The starting design is a 65-residue helical minibinder that lays its first helix across a mostly helical, largely hydrophobic face of its target, a DUF2192 domain-containing protein from the TACK group.

Target sequence: MEANVLKLKDNVQVWLTSSLNDPVSKILAKNSHLTTTQLETFLIDILSDSLSGKSLTYDEKASLRLIKAKISRGAFNRTLKQAKDNVIKSIYTVLLLGYLGVFESIALDPYLEIANKLQDYVAAHKNLSHNDGNIEDHKKLIEMIREELETGLKNLSSP

Starting binder: DDFDSLLTPEGLKLIFQALIIAMKGKRDGNKEEAKEELEELFKDEDSEDAQEFKDILMRVFGLDQ

Backbone model:
Amino acid sequence: MEANVLKLKDNVQVWLTSSLNDPVSKILAKNSHLTTTQLETFLIDILSDSLSGKSLTYDEKASLRLIKAKISRGAFNRTLKQAKDNVIKSIYTVLLLGYLGVFESIALDPYLEIANKLQDYVAAHKNLSHNDGNIEDHKKLIEMIREELETGLKNLSSP
Amino acid sequence: DDFDSLLTPEGLKLIFQALIIAMKGKRDGNKEEAKEELEELFKDEDSEDAQEFKDILMRVFGLDQ
């Protein structure tokens, strides 16, 4: 009974660790509205349901936390609400800028360029997992894109 | 709230892709292409909240002209 839950917990925590240690993720998270705790809690919430194919209880989700491990269900839920509120506010910020016509000007072009590069980075990682013939060339491509992203993101975060 | 039901892996992917399409369409002046891409992105979405988000996005970015 508990073995399947423990194996799912290990898989989620491995994915969470790998994703949060990615240099691109770190720069994005550092410059976002999400605290490290909020980001971790949010990812556990959305990933646990997706990976398991069923809803986990909030007690089970709270047990997956890496930072301040073994927090209470109540602490988990409070942090999750804060994270969701911040994600929703970020969506409304972009909608507001769209409504006001800000994207008609070139002022945000560097951020649109970074968004395109982020899509390339995701696509390059997906292709690596499906390509076993030219792994070294694909790894070089991913590293080049990552370095460009790190440089661009650092420049945009230091006005 | 209106977008809380979209805070799932599938919904967040949809929101991310839709926002990029809308921002590029507004920036590049390719409103008809962006409208077509958004309609294609959402064509198989049965969720009322997803369709409402698409409609709001098109209206807010001026793509429904």

Binder L12, I15, L19 and M23 pack along target F42, I91, V94 and F103, while binder K26 and R27 form salt bridges with target E104 and D109. The binder's N-terminal loop adds F3 and L7, and its third helix adds V60 and F61. All structures and outcomes here are computed, with no experiment behind them.

## Candidate 1: M23W

Against the starting design, M23W is predicted to make a better binder. The methionine in helix 1 touches target F103 and L112; tryptophan keeps both and reaches L108 and Y111, probably filling this hydrophobic patch more completely. Binder K24 also takes over from R27 in packing against target L112. This becomes the current lead.

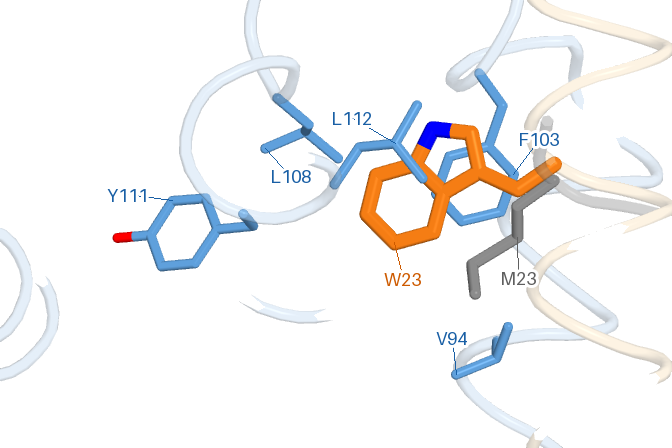
M23W beside target F103, L108, Y111 and L112, with the old side chain gray, the new one orange and target residues blue. These views use one predicted model apiece and draw its polar contacts as dashes; the description keeps to bonds found in a majority of the models.

## Candidate 2: F16M+V60S

F16M+V60S impairs predicted binding. Binder position 16 loses its contact with target Q119. In helix 3, serine stays against target L95 but has a backbone hydrogen bond to Y99 where valine had packing. Either loss could be responsible.

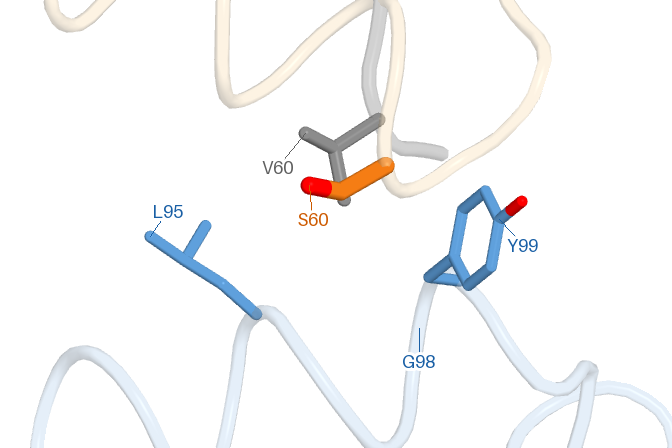
V60S with target L95, G98 and Y99.

## Candidate 3: R27K

The R27K variant is modelled as a weaker binder than the current lead. Lysine preserves the salt bridge to target D109 but loses the packing on I106. Charge alone seems insufficient, perhaps because arginine's longer reach and flat guanidinium better suit the target loop.

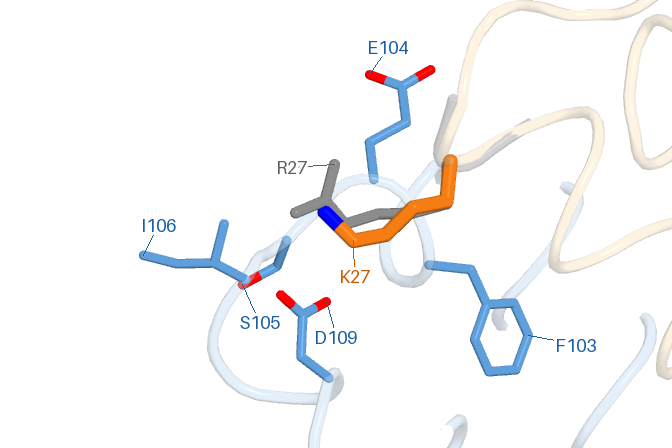
R27K near target S105, I106 and D109.

## Candidate 4: R27M

With the current lead as the baseline, R27M sharply lowers predicted affinity. The binder can no longer be placed reliably, so there are no new contacts to read. Methionine cannot form arginine's salt bridge with target D109, which may be why it fares worse than lysine.

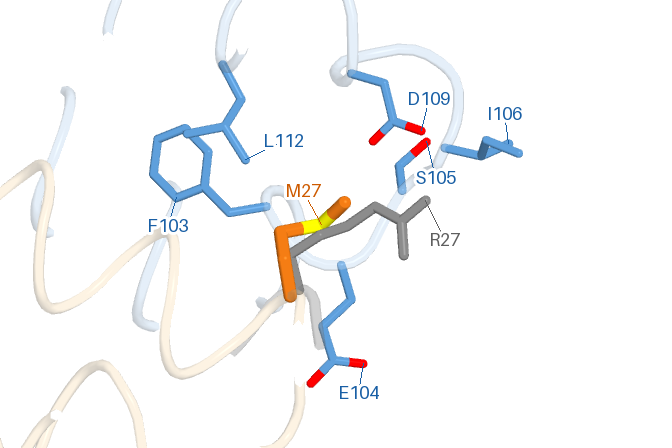
R27M with target I106, D109 and L112.

## Candidate 5: F16W

Introduced into the current lead, F16W produces essentially no net change in computed binding. The larger ring extends from target Q119 to L118 and V122, and binder R27 regains target L112. The extra contacts bring no evident benefit, and the mutation is not kept.

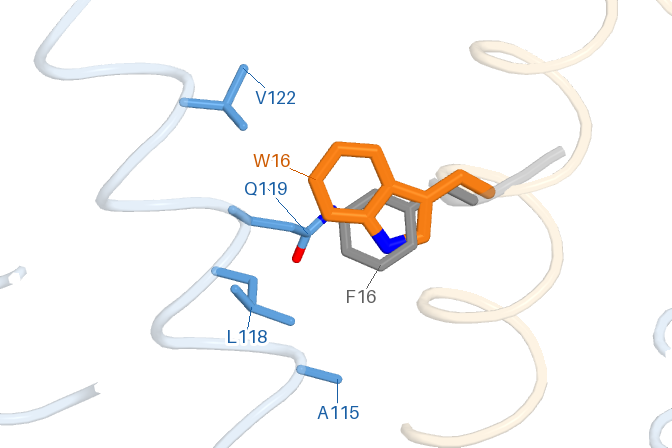
F16W beside target A115, L118, Q119 and V122.

## Candidate 6: I20S+V60Y

The I20S+V60Y mutations severely compromise predicted affinity, leaving the binding mode uncertain. In the current lead, I20 rests on target A115 and Q119, and V60 on target L95 and Y99. Serine removes nonpolar surface and tyrosine may crowd its site, but their effects cannot be separated.

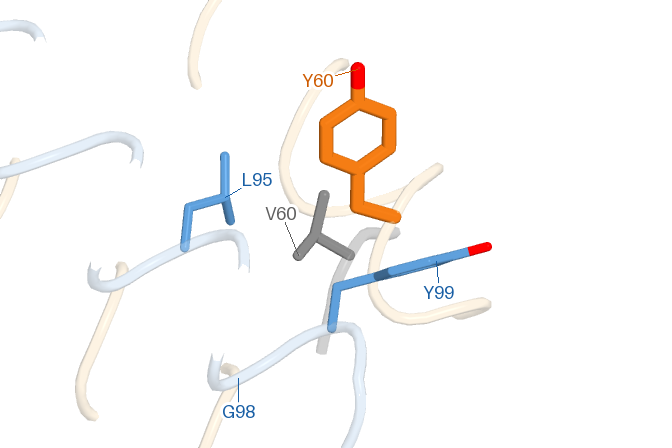
V60Y with target L95, G98 and Y99.

## Candidate 7: F16A+K26V

Against the current lead, F16A+K26V is predicted to give a better binder. Alanine gives up target Q119, suggesting that the ring at binder position 16 is dispensable. Valine retains lysine's packing on target F103 and E104, while the salt bridge to E104 passes to binder K31 in helix 2. Binder R27 packs less on target D109 but still pairs with it. Neither mutation can be credited alone, and both carry forward.

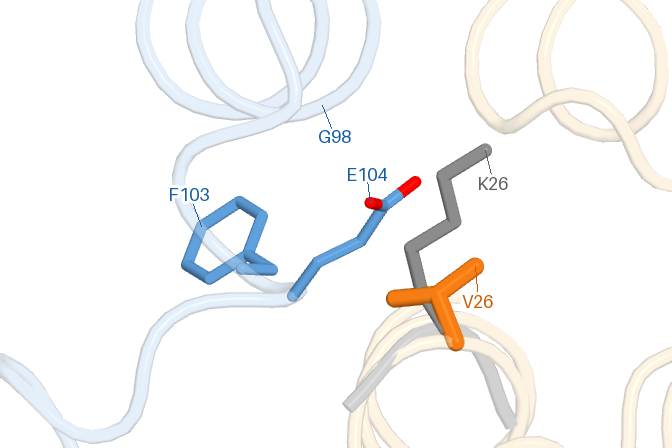
K26V beside target G98, F103 and E104.

## Candidate 8: R27E+F53Q

R27E+F53Q greatly impairs modelled binding, and no dependable arrangement emerges. Glutamate would put a negative charge where arginine pairs with target D109, while glutamine replaces a helix 3 ring that lies on target L95. Both are plausible liabilities.

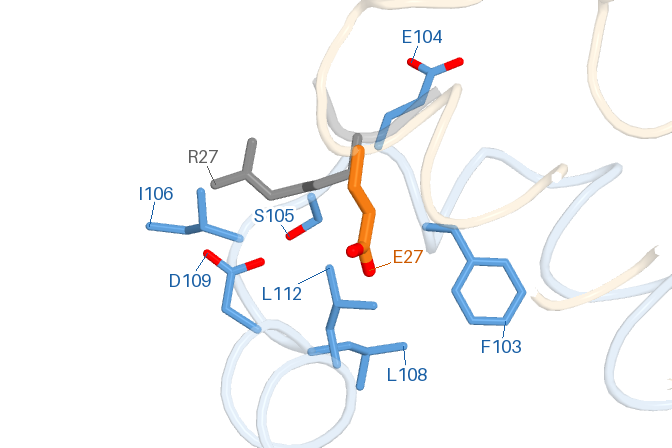
R27E laid onto the earlier design's pose, near target E104, I106 and D109.

## Candidate 9: L7K+L12E

The L7K+L12E variant is expected to bind far more weakly than the current lead, and its position on the target is unresolved. Both leucines normally touch target F42, with L7 also reaching target K84 and I88. Burying charges in this mostly nonpolar patch would probably be costly.

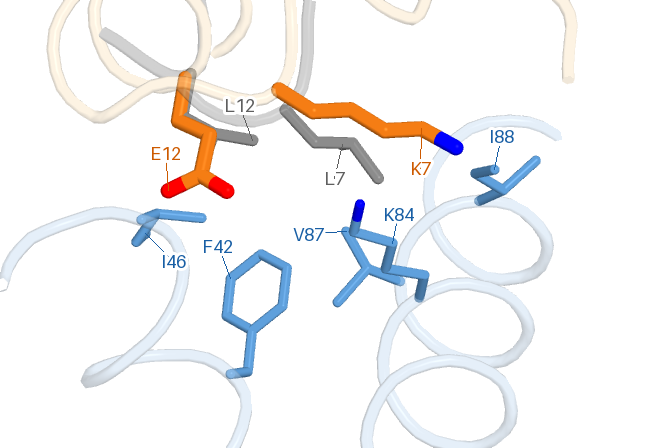
L7K+L12E superimposed on the earlier design's pose, with target F42, I46, K84, V87 and I88.

## Candidate 10: I20L+L57V

Relative to the current lead, I20L+L57V raises predicted affinity. The mutated residues' contacts do not explain it: position 20 still meets target Q119, and position 57 still only grazes target L95. Elsewhere, binder F53 gains target I91 and binder I56 gains target L95, while binder L7 loses target F42. Helix 3 may be settling more favorably. Both mutations join the current lead.

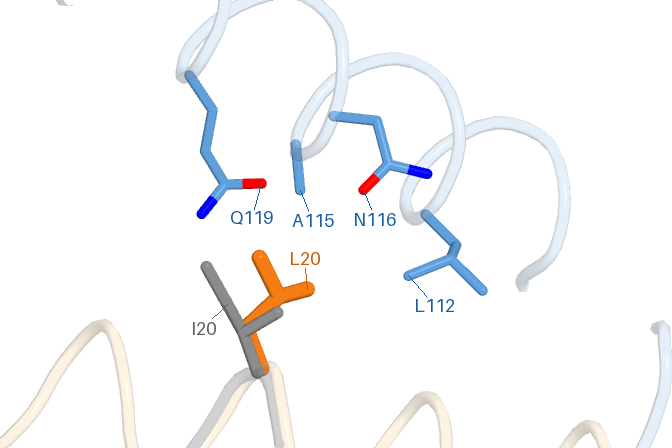
I20L among target L112, A115, N116 and Q119.

## Candidate 11: K13F+L20M

Introduced into the current lead, K13F+L20M produces a loss in computed binding. Phenylalanine removes a positive charge near target K126 but finds no stable partner. Methionine trades leucine's contact with target Q119 for L112 and A115. Any relief of repulsion is apparently outweighed, though by which change is unclear.

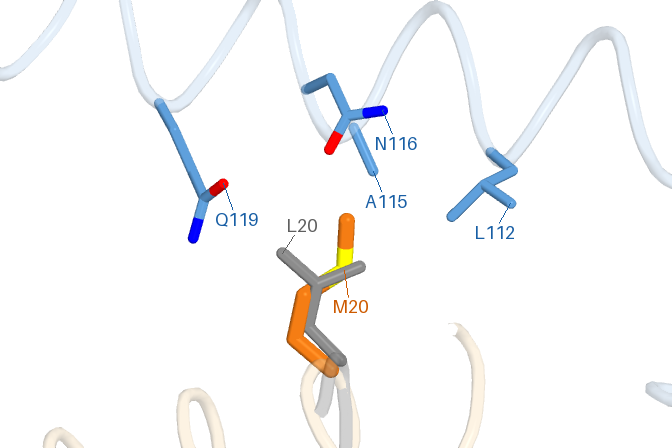
L20M among target L112, A115, N116 and Q119.

## Candidate 12: L7Q+L20Q

The L7Q+L20Q mutations badly compromise expected affinity, and the model yields no trustworthy placement. Binder L7 ordinarily lies against target K84 and I88, and binder L20 against target Q119. Even uncharged polar replacements seem poorly tolerated at one or both sites.

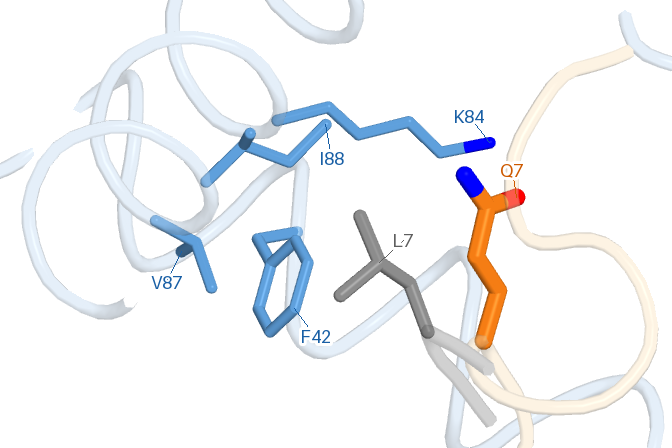
L7Q laid onto the earlier design's pose, with target F42, K84, V87 and I88.

## Candidate 13: F3L+L7R

Against the current lead, F3L+L7R is predicted to leave a much poorer binder. F3 spans target I91, Y92 and L95, whereas leucine only brushes I88 and I91. Arginine loses target I88 and brings its positive charge close to K84, so both loop anchors appear weakened. Further away, binder K24 loses target L112, and binder V60 gains target G98 but loses its backbone hydrogen bond to Y99.

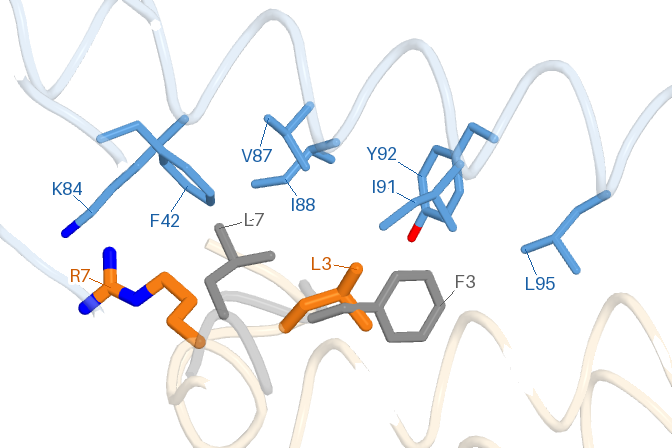
F3L+L7R with target K84, I88, I91, Y92 and L95.

## Candidate 14: W23I+K24A

W23I+K24A strongly impairs predicted binding. Isoleucine keeps target F103 but gives up L108, Y111 and L112, consistent with this patch favoring a large side chain. Alanine also loses lysine's packing on target L112 and hydrogen bond to N116, so it may share the blame. Binder L20 leaves target Q119, although binder L7 regains target F42.

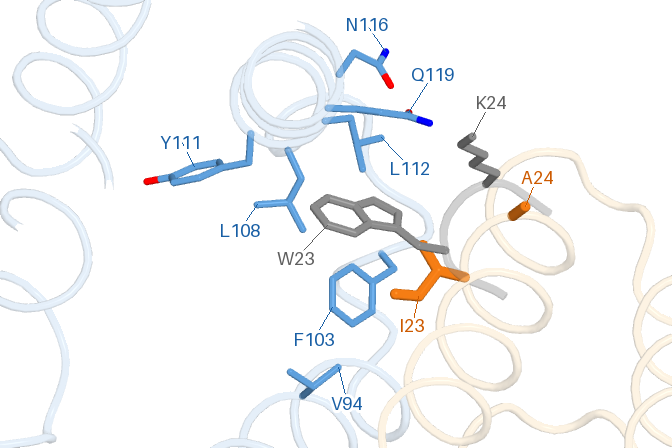
W23I+K24A with target F103, L108, Y111, L112 and N116.

## Candidate 15: F3Y

The F3Y variant is about level with the current lead in modelled binding. Tyrosine keeps target Y92 but loses I91 and L95, while the backbone of binder D1 gains a hydrogen bond to target Y92. These changes may offset each other, and F3 stays.

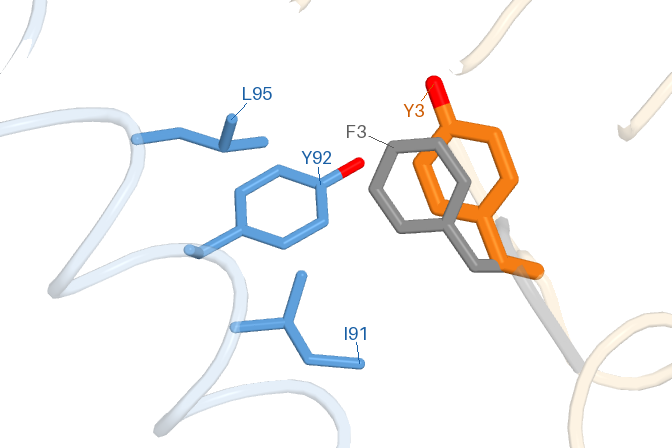
F3Y beside target I91, Y92 and L95.

## Candidate 16: V60I+F61Y

With the current lead as the baseline, V60I+F61Y lowers predicted affinity. Isoleucine still packs against target L95 and Y99 but loses the backbone hydrogen bond to Y99. Tyrosine keeps target G98 and F103 and adds a hydrogen bond to the V94 backbone. Binder K31 and I56 lose target E104 and L95, respectively, so the added bulk may disturb the surrounding fit.

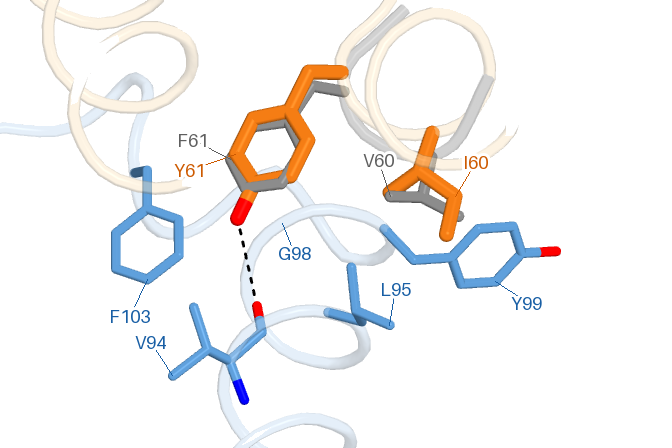
V60I+F61Y with target V94, L95, G98, Y99 and F103.

## Candidate 17: K24R

Introduced into the current lead, K24R produces no appreciable change in computed binding. Arginine retains the hydrogen bond to target N116 and exchanges packing on L112 for a hydrogen bond to Q119. The trade looks even, and K24 stays.

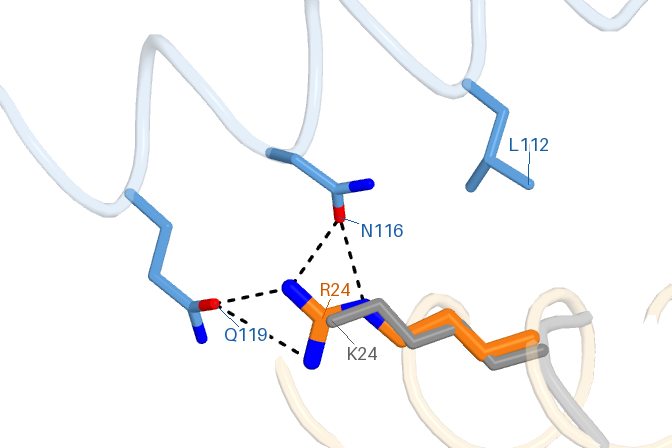
K24R near target L112, N116 and Q119.

## Candidate 18: L7V+R27N

The L7V+R27N mutations heavily compromise predicted affinity. Valine keeps target I88 and swaps K84 for F42. Asparagine hydrogen-bonds to target D109 and touches L112, but lacks arginine's salt bridge, its packing on S105 and I106, and its hydrogen bond to the S105 backbone. The single mutations at binder position 27 make R27N the likelier cause, though L7V may contribute.

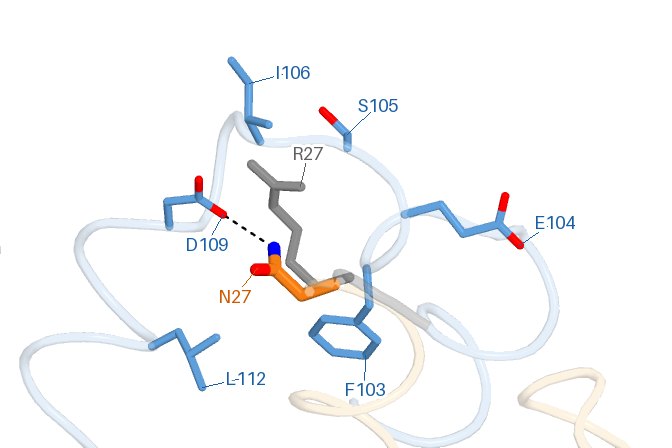
R27N with target S105, I106, D109 and L112.

## The final design and what the target favors

The best design is candidate 10, which carries F16A+I20L+M23W+K26V+L57V. Its interface is confidently modelled, and it is predicted to bind far better than the start.

Final binder: DDFDSLLTPEGLKLIAQALLIAWKGVRDGNKEEAKEELEELFKDEDSEDAQEFKDIVMRVFGLDQ

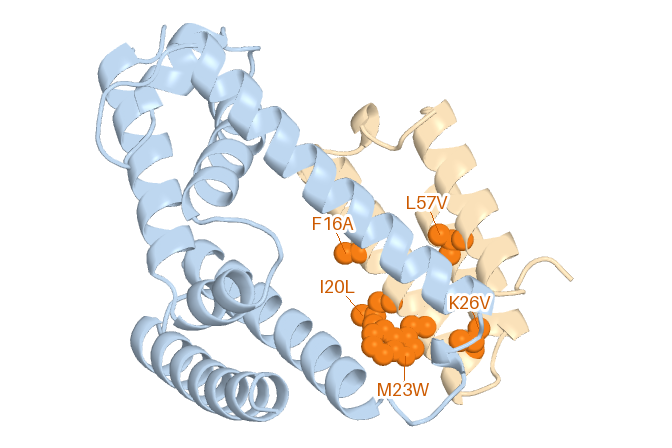
The final complex, with the target pale blue, the binder pale orange and the side chains that differ from the start as orange spheres.

The predictions most clearly favor two residues on binder helix 1: a large aromatic, tryptophan, at 23 to cover target F103, L108, Y111 and L112, and arginine at 27 to pair with target D109 while lying against the neighboring loop. Even lysine falls short at 27.

With less certainty, because the evidence comes mostly from paired mutations, they favor leucines at binder positions 7 and 20, an aromatic at 3, and valine and phenylalanine at 60 and 61. Position 24 accepts lysine or arginine as a donor to target N116. Position 16 can be small, and valine suits 57 and also 26, where binder K31 takes over the pairing with target E104.

They disfavor removing the positive charge at 27, shrinking 23, adding bulk at 60 and 61, and putting polar or charged side chains at the packing positions 7, 12 and 20.